# Binder design against a DUF1090 domain-containing protein

The target was a DUF1090 domain-containing protein from Enterobacteriaceae.

Target sequence: MKYRIFLALGLLSLSAGAFASTPCQEKEQDIQREIHYAEKHHNQSRIDGLNKALREVKSSCSDSKLRADHQKKIAEQKEEVAERRHDLDEAKNKGDADKISKREHKLAEAQEQLKALESRDY

Starting minibinder: DEPEDRLERLREQAPQTKENAAEQVDEVFDAGGGEEAVERIEEKADAQLAVLRAQKRQIRSQL

All structures and binding outcomes here are computed predictions, with no affinity measurements behind them.

## F29L and G34V

Modelled with the target, the F29L/G34V variant seemed a far weaker binder than the starting baseline. Binder F29 had packed against target R46, G49, L50 and A53, with loop residue G34 grazing the same helix. No reliable pose emerged, so either lost packing or a crowded loop could have been responsible.

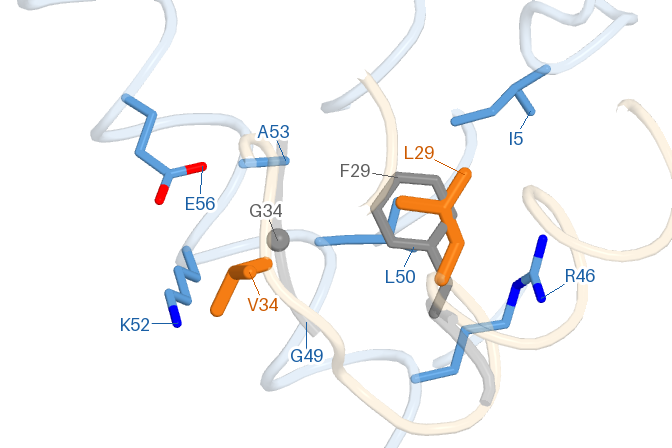
F29L and G34V overlaid on the baseline pose near target R46, G49, L50 and A53, with old side chains gray, new ones orange and target residues blue. Each close-up shows one of several predicted models, with close polar atoms joined by dashes; a bond that most other predictions lack is treated as absent in the text.

## K56W

As a variant of the baseline, K56W was predicted to bind far more weakly. The lysine, on the binder's second helix, had formed a salt bridge with target E83. Tryptophan, bulky and uncharged, probably suited this acidic surface poorly, and the complex could not be modelled with confidence.

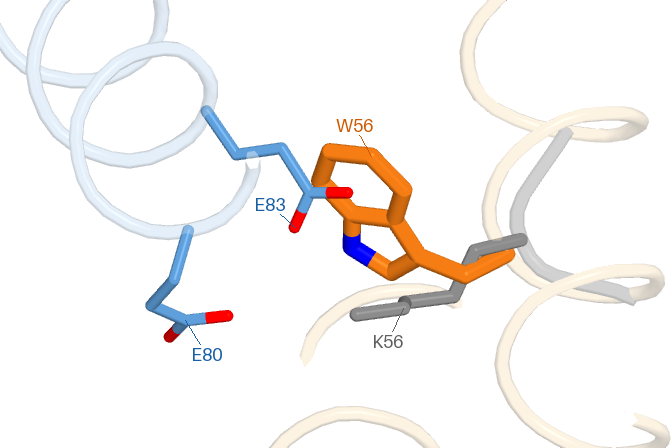
K56W overlaid on the baseline pose beside target E80 and E83.

## F29L and R60N

Together, F29L and R60N were predicted to be neutral for binding, and neither was kept. Leucine retained the packing against target R46 and L50. Asparagine gave up the salt bridge to target E83, while binder E12 gained one to target K106. Leucine's tolerance here suggested that G34V had caused the earlier drop.

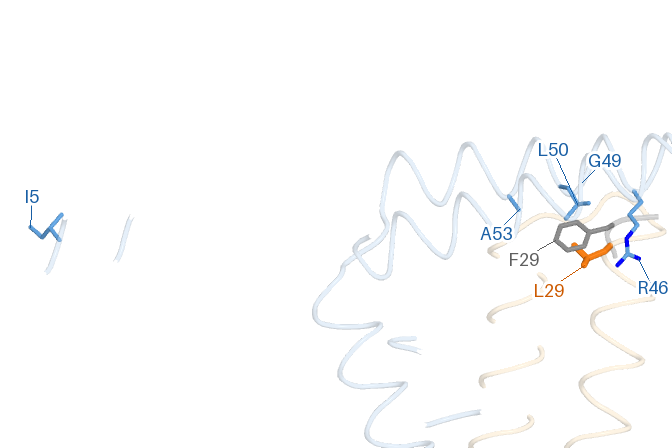
F29L beside target R46, G49, L50 and A53.

## F29A and E35P

The modelled F29A/E35P variant appeared to be a much weaker binder. Alanine removed most of the side chain covering target L50. Proline removed the charge paired with target K27, along with the backbone NH that may have bonded to target E56. With no dependable pose, their effects could not be separated.

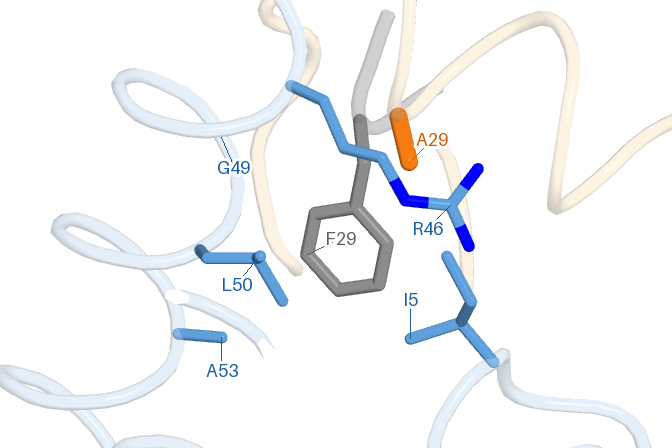
F29A with target R46, G49, L50 and A53.

## D30N

Compared with the baseline, D30N was a stronger predicted binder, and it became the new baseline. The aspartate, late in the first helix, had hydrogen-bonded to target N43 and formed a salt bridge with target R46. Asparagine hydrogen-bonded to both and added a backbone-mediated bond to target S45, although binder F29 lost its backbone bond to R46. An amide, which both donates and accepts hydrogen bonds, may have fitted this polar patch better.

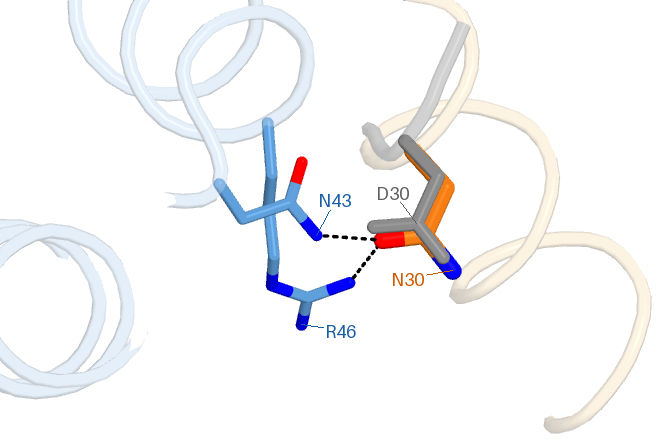
D30N beside target N43 and R46.

## E42P

E42P was predicted to be unfavorable for binding. The glutamate had hydrogen-bonded to the backbone of target M1 and K2 and packed against K2 and Y3. Proline held no lasting contact, the pose moved, and binder K18 and A21 left target Y3. Proline may also have distorted the second helix.

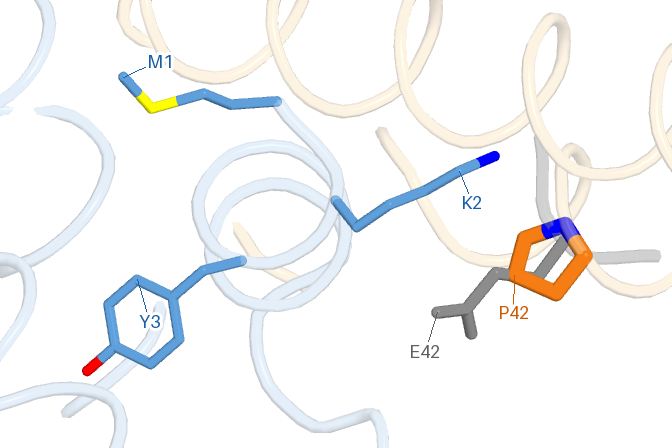
E42P near target M1, K2 and Y3.

## E4Y

In the modelled complex, E4Y seemed a stronger binder and was carried forward. The glutamate, early in the first helix, had only brushed target K94. Tyrosine packed against target D87 and E90, and binder D1 gained salt bridges to target K94 and K99. The ring probably supplied contact surface while removing a negative charge near acidic residues.

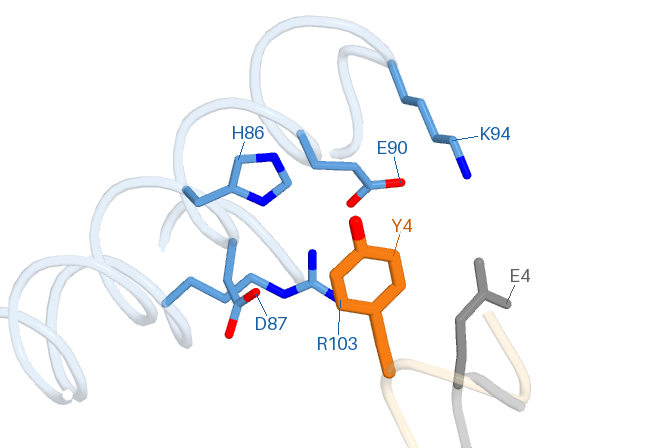
E4Y among target H86, D87, E90, K94 and R103.

## R57K

R57K was predicted to bind about as well as the baseline and was not adopted. Arginine and lysine alike made only glancing contact with target E79, so little seemed to depend on which supplied the charge.

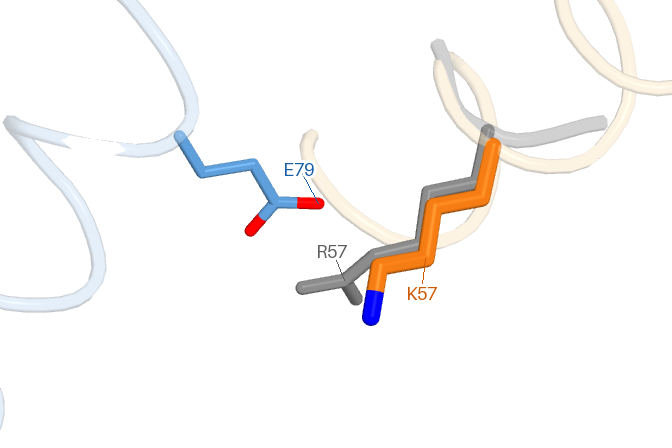
R57K beside target E79.

## E35R

E35R was computed to be highly unfavorable for binding. At the start of the second helix, the glutamate had paired with target K27, packed against target A53, E56 and V57, and made a backbone-mediated bond to E56. Arginine kept only the E56 packing, and neighboring backbone bonds rearranged. Reversing the charge opposite K27 likely unsettled this end of the interface.

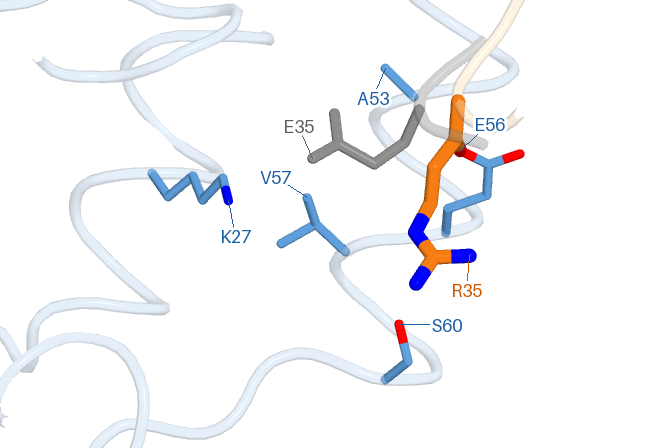
E35R with target K27, A53, E56 and V57.

## D1W and G32L

The D1W/G32L variant emerged from modelling as an apparently much weaker binder. Binder D1 had formed salt bridges with target K94 and K99, and loop residue G32 a backbone bond with target S45. No trustworthy pose was found. Losing the terminal charge or restricting the flexible glycine turn could each explain this.

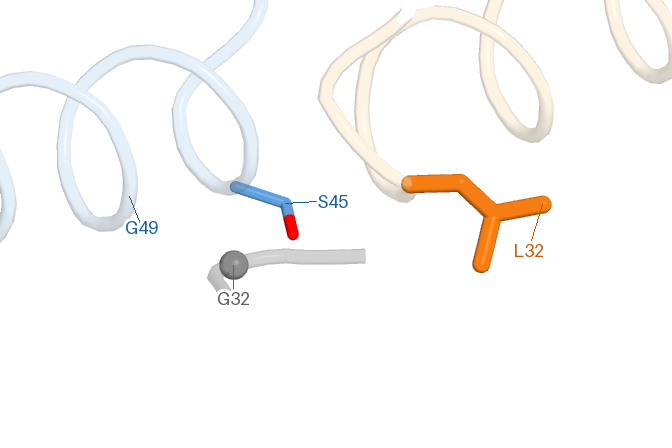
G32L overlaid on the baseline pose near target S45 and G49.

## R53K

Relative to the baseline, R53K was a weaker predicted binder. The arginine, on the second helix, had packed against target E76 and formed a salt bridge with it. Lysine paired with target E79 instead. Arginine's reach and broad charged group apparently mattered beyond charge alone.

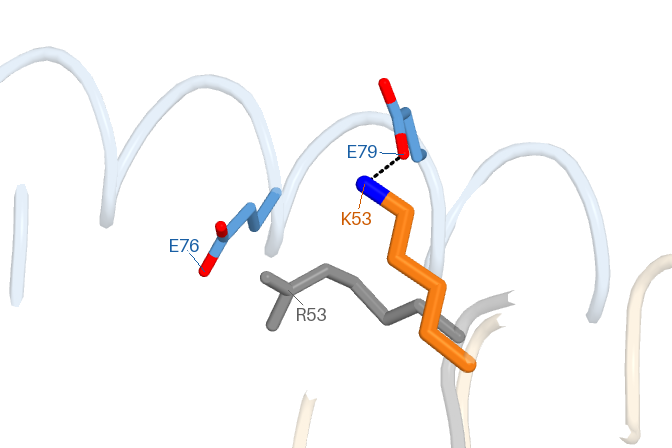
R53K beside target E76 and E79.

## D46E and R53K

D46E with R53K was predicted to be strongly unfavorable for binding. Lysine again switched to target E79. Binder D46 had formed a salt bridge with target K2 and a hydrogen bond with target Y3; glutamate kept neither, and nearby packing on Y3 was lost. The drop exceeded that of R53K alone, suggesting that the longer acid fitted poorly.

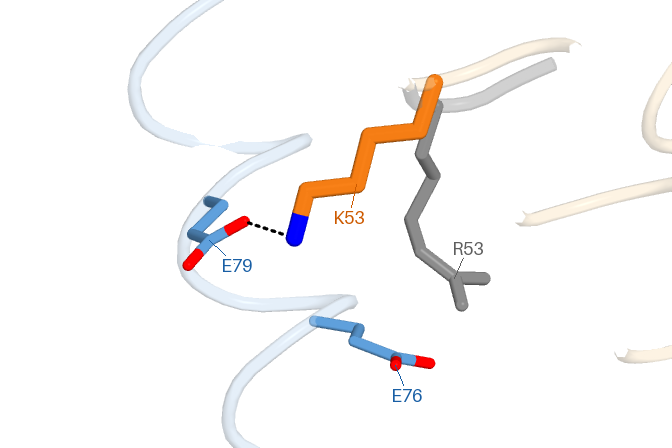
R53K, in the design also carrying D46E, beside target E76 and E79.

## K56R and L63Q

The K56R/L63Q variant, modelled with the target, looked a stronger binder and became the baseline. Lysine had bridged target E80 and E83, whereas arginine paired with E83 only. Neither residue at the binder's C-terminal position 63 touched the target consistently. The contacts did not explain the gain, and neither change could be credited alone.

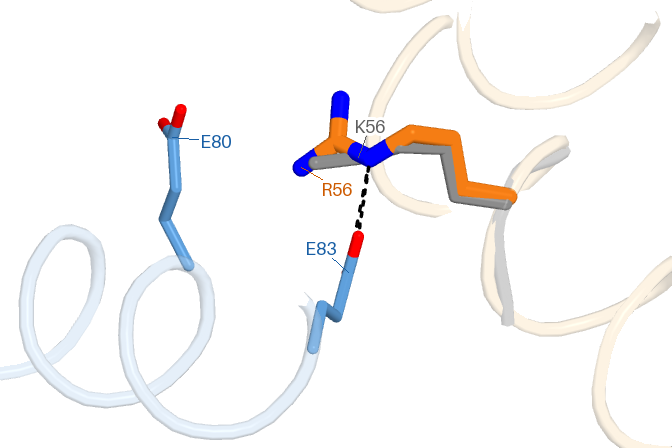
K56R beside target E80 and E83.

## E36K

As a variant of the baseline, E36K was an equally effective binder in prediction and was set aside. Lysine removed a like-charge pairing with target E56 and packed against it, while the backbone-mediated bond persisted. That bond may have mattered more than the side chain's charge.

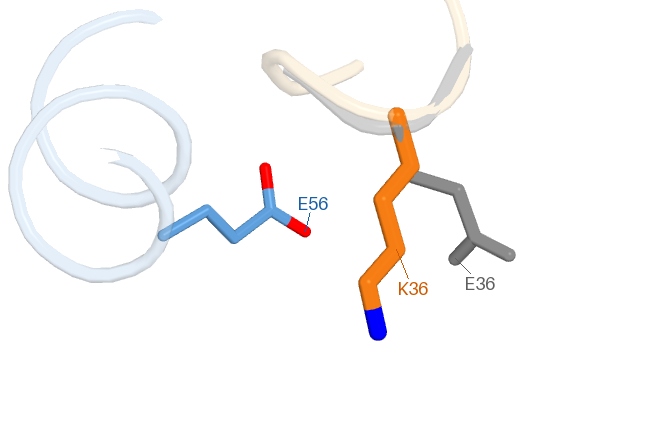
E36K beside target E56.

## A31V

A31V was predicted to be very unfavorable for binding. The alanine, ending the first helix, had lightly touched target S45, and the variant gave no convincing pose. Branched valine may have crowded the turn or destabilized the helix end.

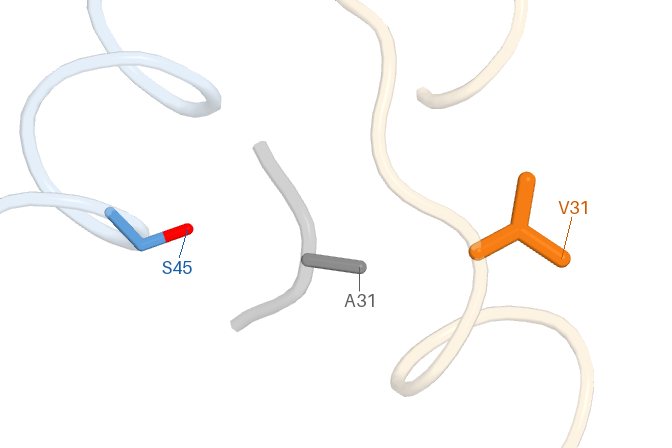
A31V overlaid on the baseline pose near target S45.

## K18D

In modelling, K18D appeared to be a far weaker binder. Binder K18 had no persistent target contact in the baseline, so the contacts did not explain why no reliable pose formed. Aspartate's poor helix propensity or reversed charge may have disturbed the binder itself.

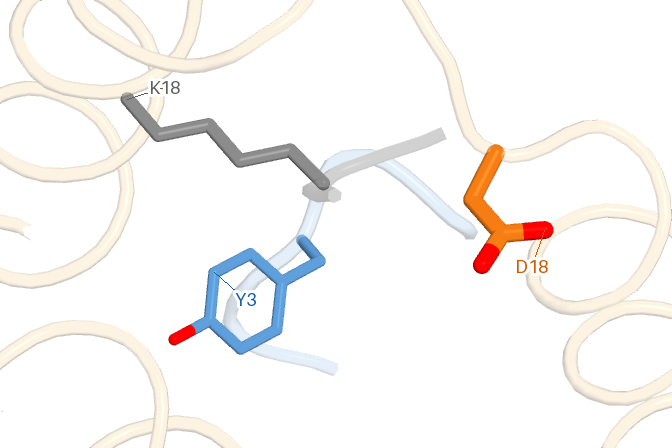
K18D overlaid on the baseline pose near target Y3.

## G34H and E35L

Against the baseline, G34H with E35L was predicted to bind more weakly. Histidine lost glycine's light contact with the target helix. Leucine still packed against target A53 and E56 but lost the K27 salt bridge and the backbone-mediated bond, and the pose shifted. Either change could have contributed.

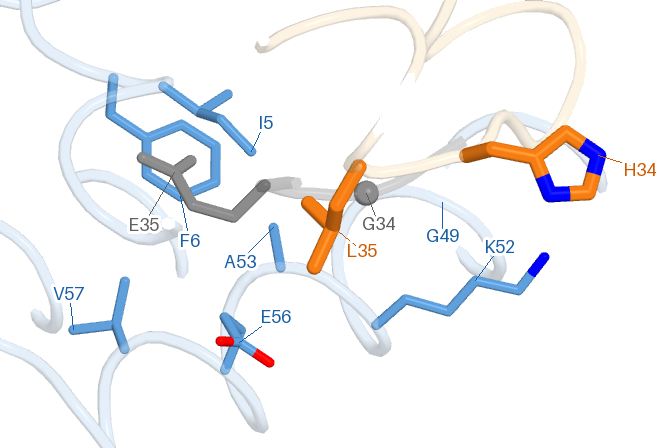
G34H and E35L near target G49, K52, A53, E56 and V57.

## A22S

A22S was predicted to be neutral for binding and was not kept. The alanine, in the first helix, had no stable target contact. Serine packed against target Y3 and hydrogen-bonded to its backbone, perhaps gaining no more than it cost to remove water from the hydroxyl.

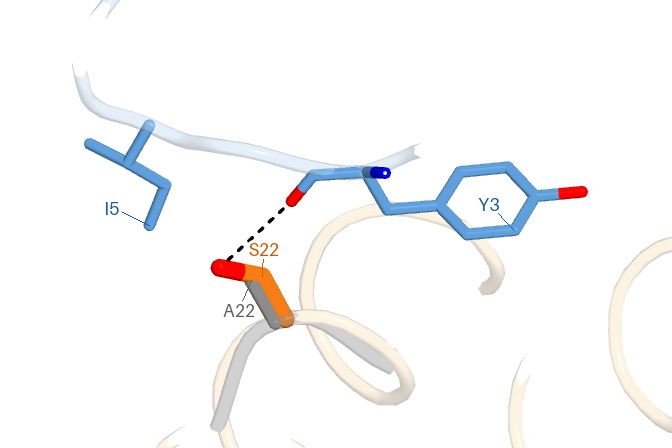
A22S beside target Y3 and I5.

## What the predictions favor

The best design carried E4Y, D30N, K56R and L63Q. It had a confidently modelled interface and was predicted to bind far better than the start.

Final sequence: DEPYDRLERLREQAPQTKENAAEQVDEVFNAGGGEEAVERIEEKADAQLAVLRAQRRQIRSQQ

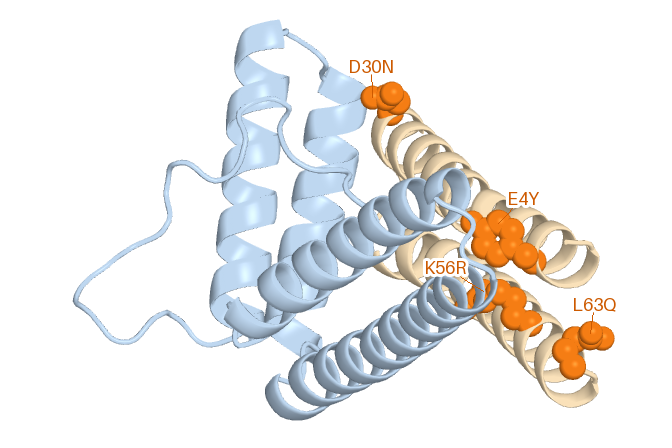
The final complex, with the target pale blue, the binder pale orange and side chains that differ from the start as orange spheres.

Around the binder's turn, the predictions favored a sizeable hydrophobic residue at 29 against target R46 and L50, asparagine at 30 for target N43 and R46, and glutamate at 35 opposite target K27. Every design that enlarged binder A31, G32 or G34 fared worse, although only A31V was tested alone.

Along the target's acidic stretch, they favored arginine at binder 53 for E76 and a positive residue at 56 for E83. Binder R11 and R60 also paired with E83 in the final model, while position 57 accepted lysine or arginine. Tyrosine was preferred to glutamate at binder 4, where it finally packed against target D87 and R103.

The models argued against bulk in the turn, charge reversal at binder 18 or 35, proline at 42, a longer acid at 46 and tryptophan at 56. Adding a contact with target Y3 or relieving the like-charge pairing at binder 36 brought no predicted benefit.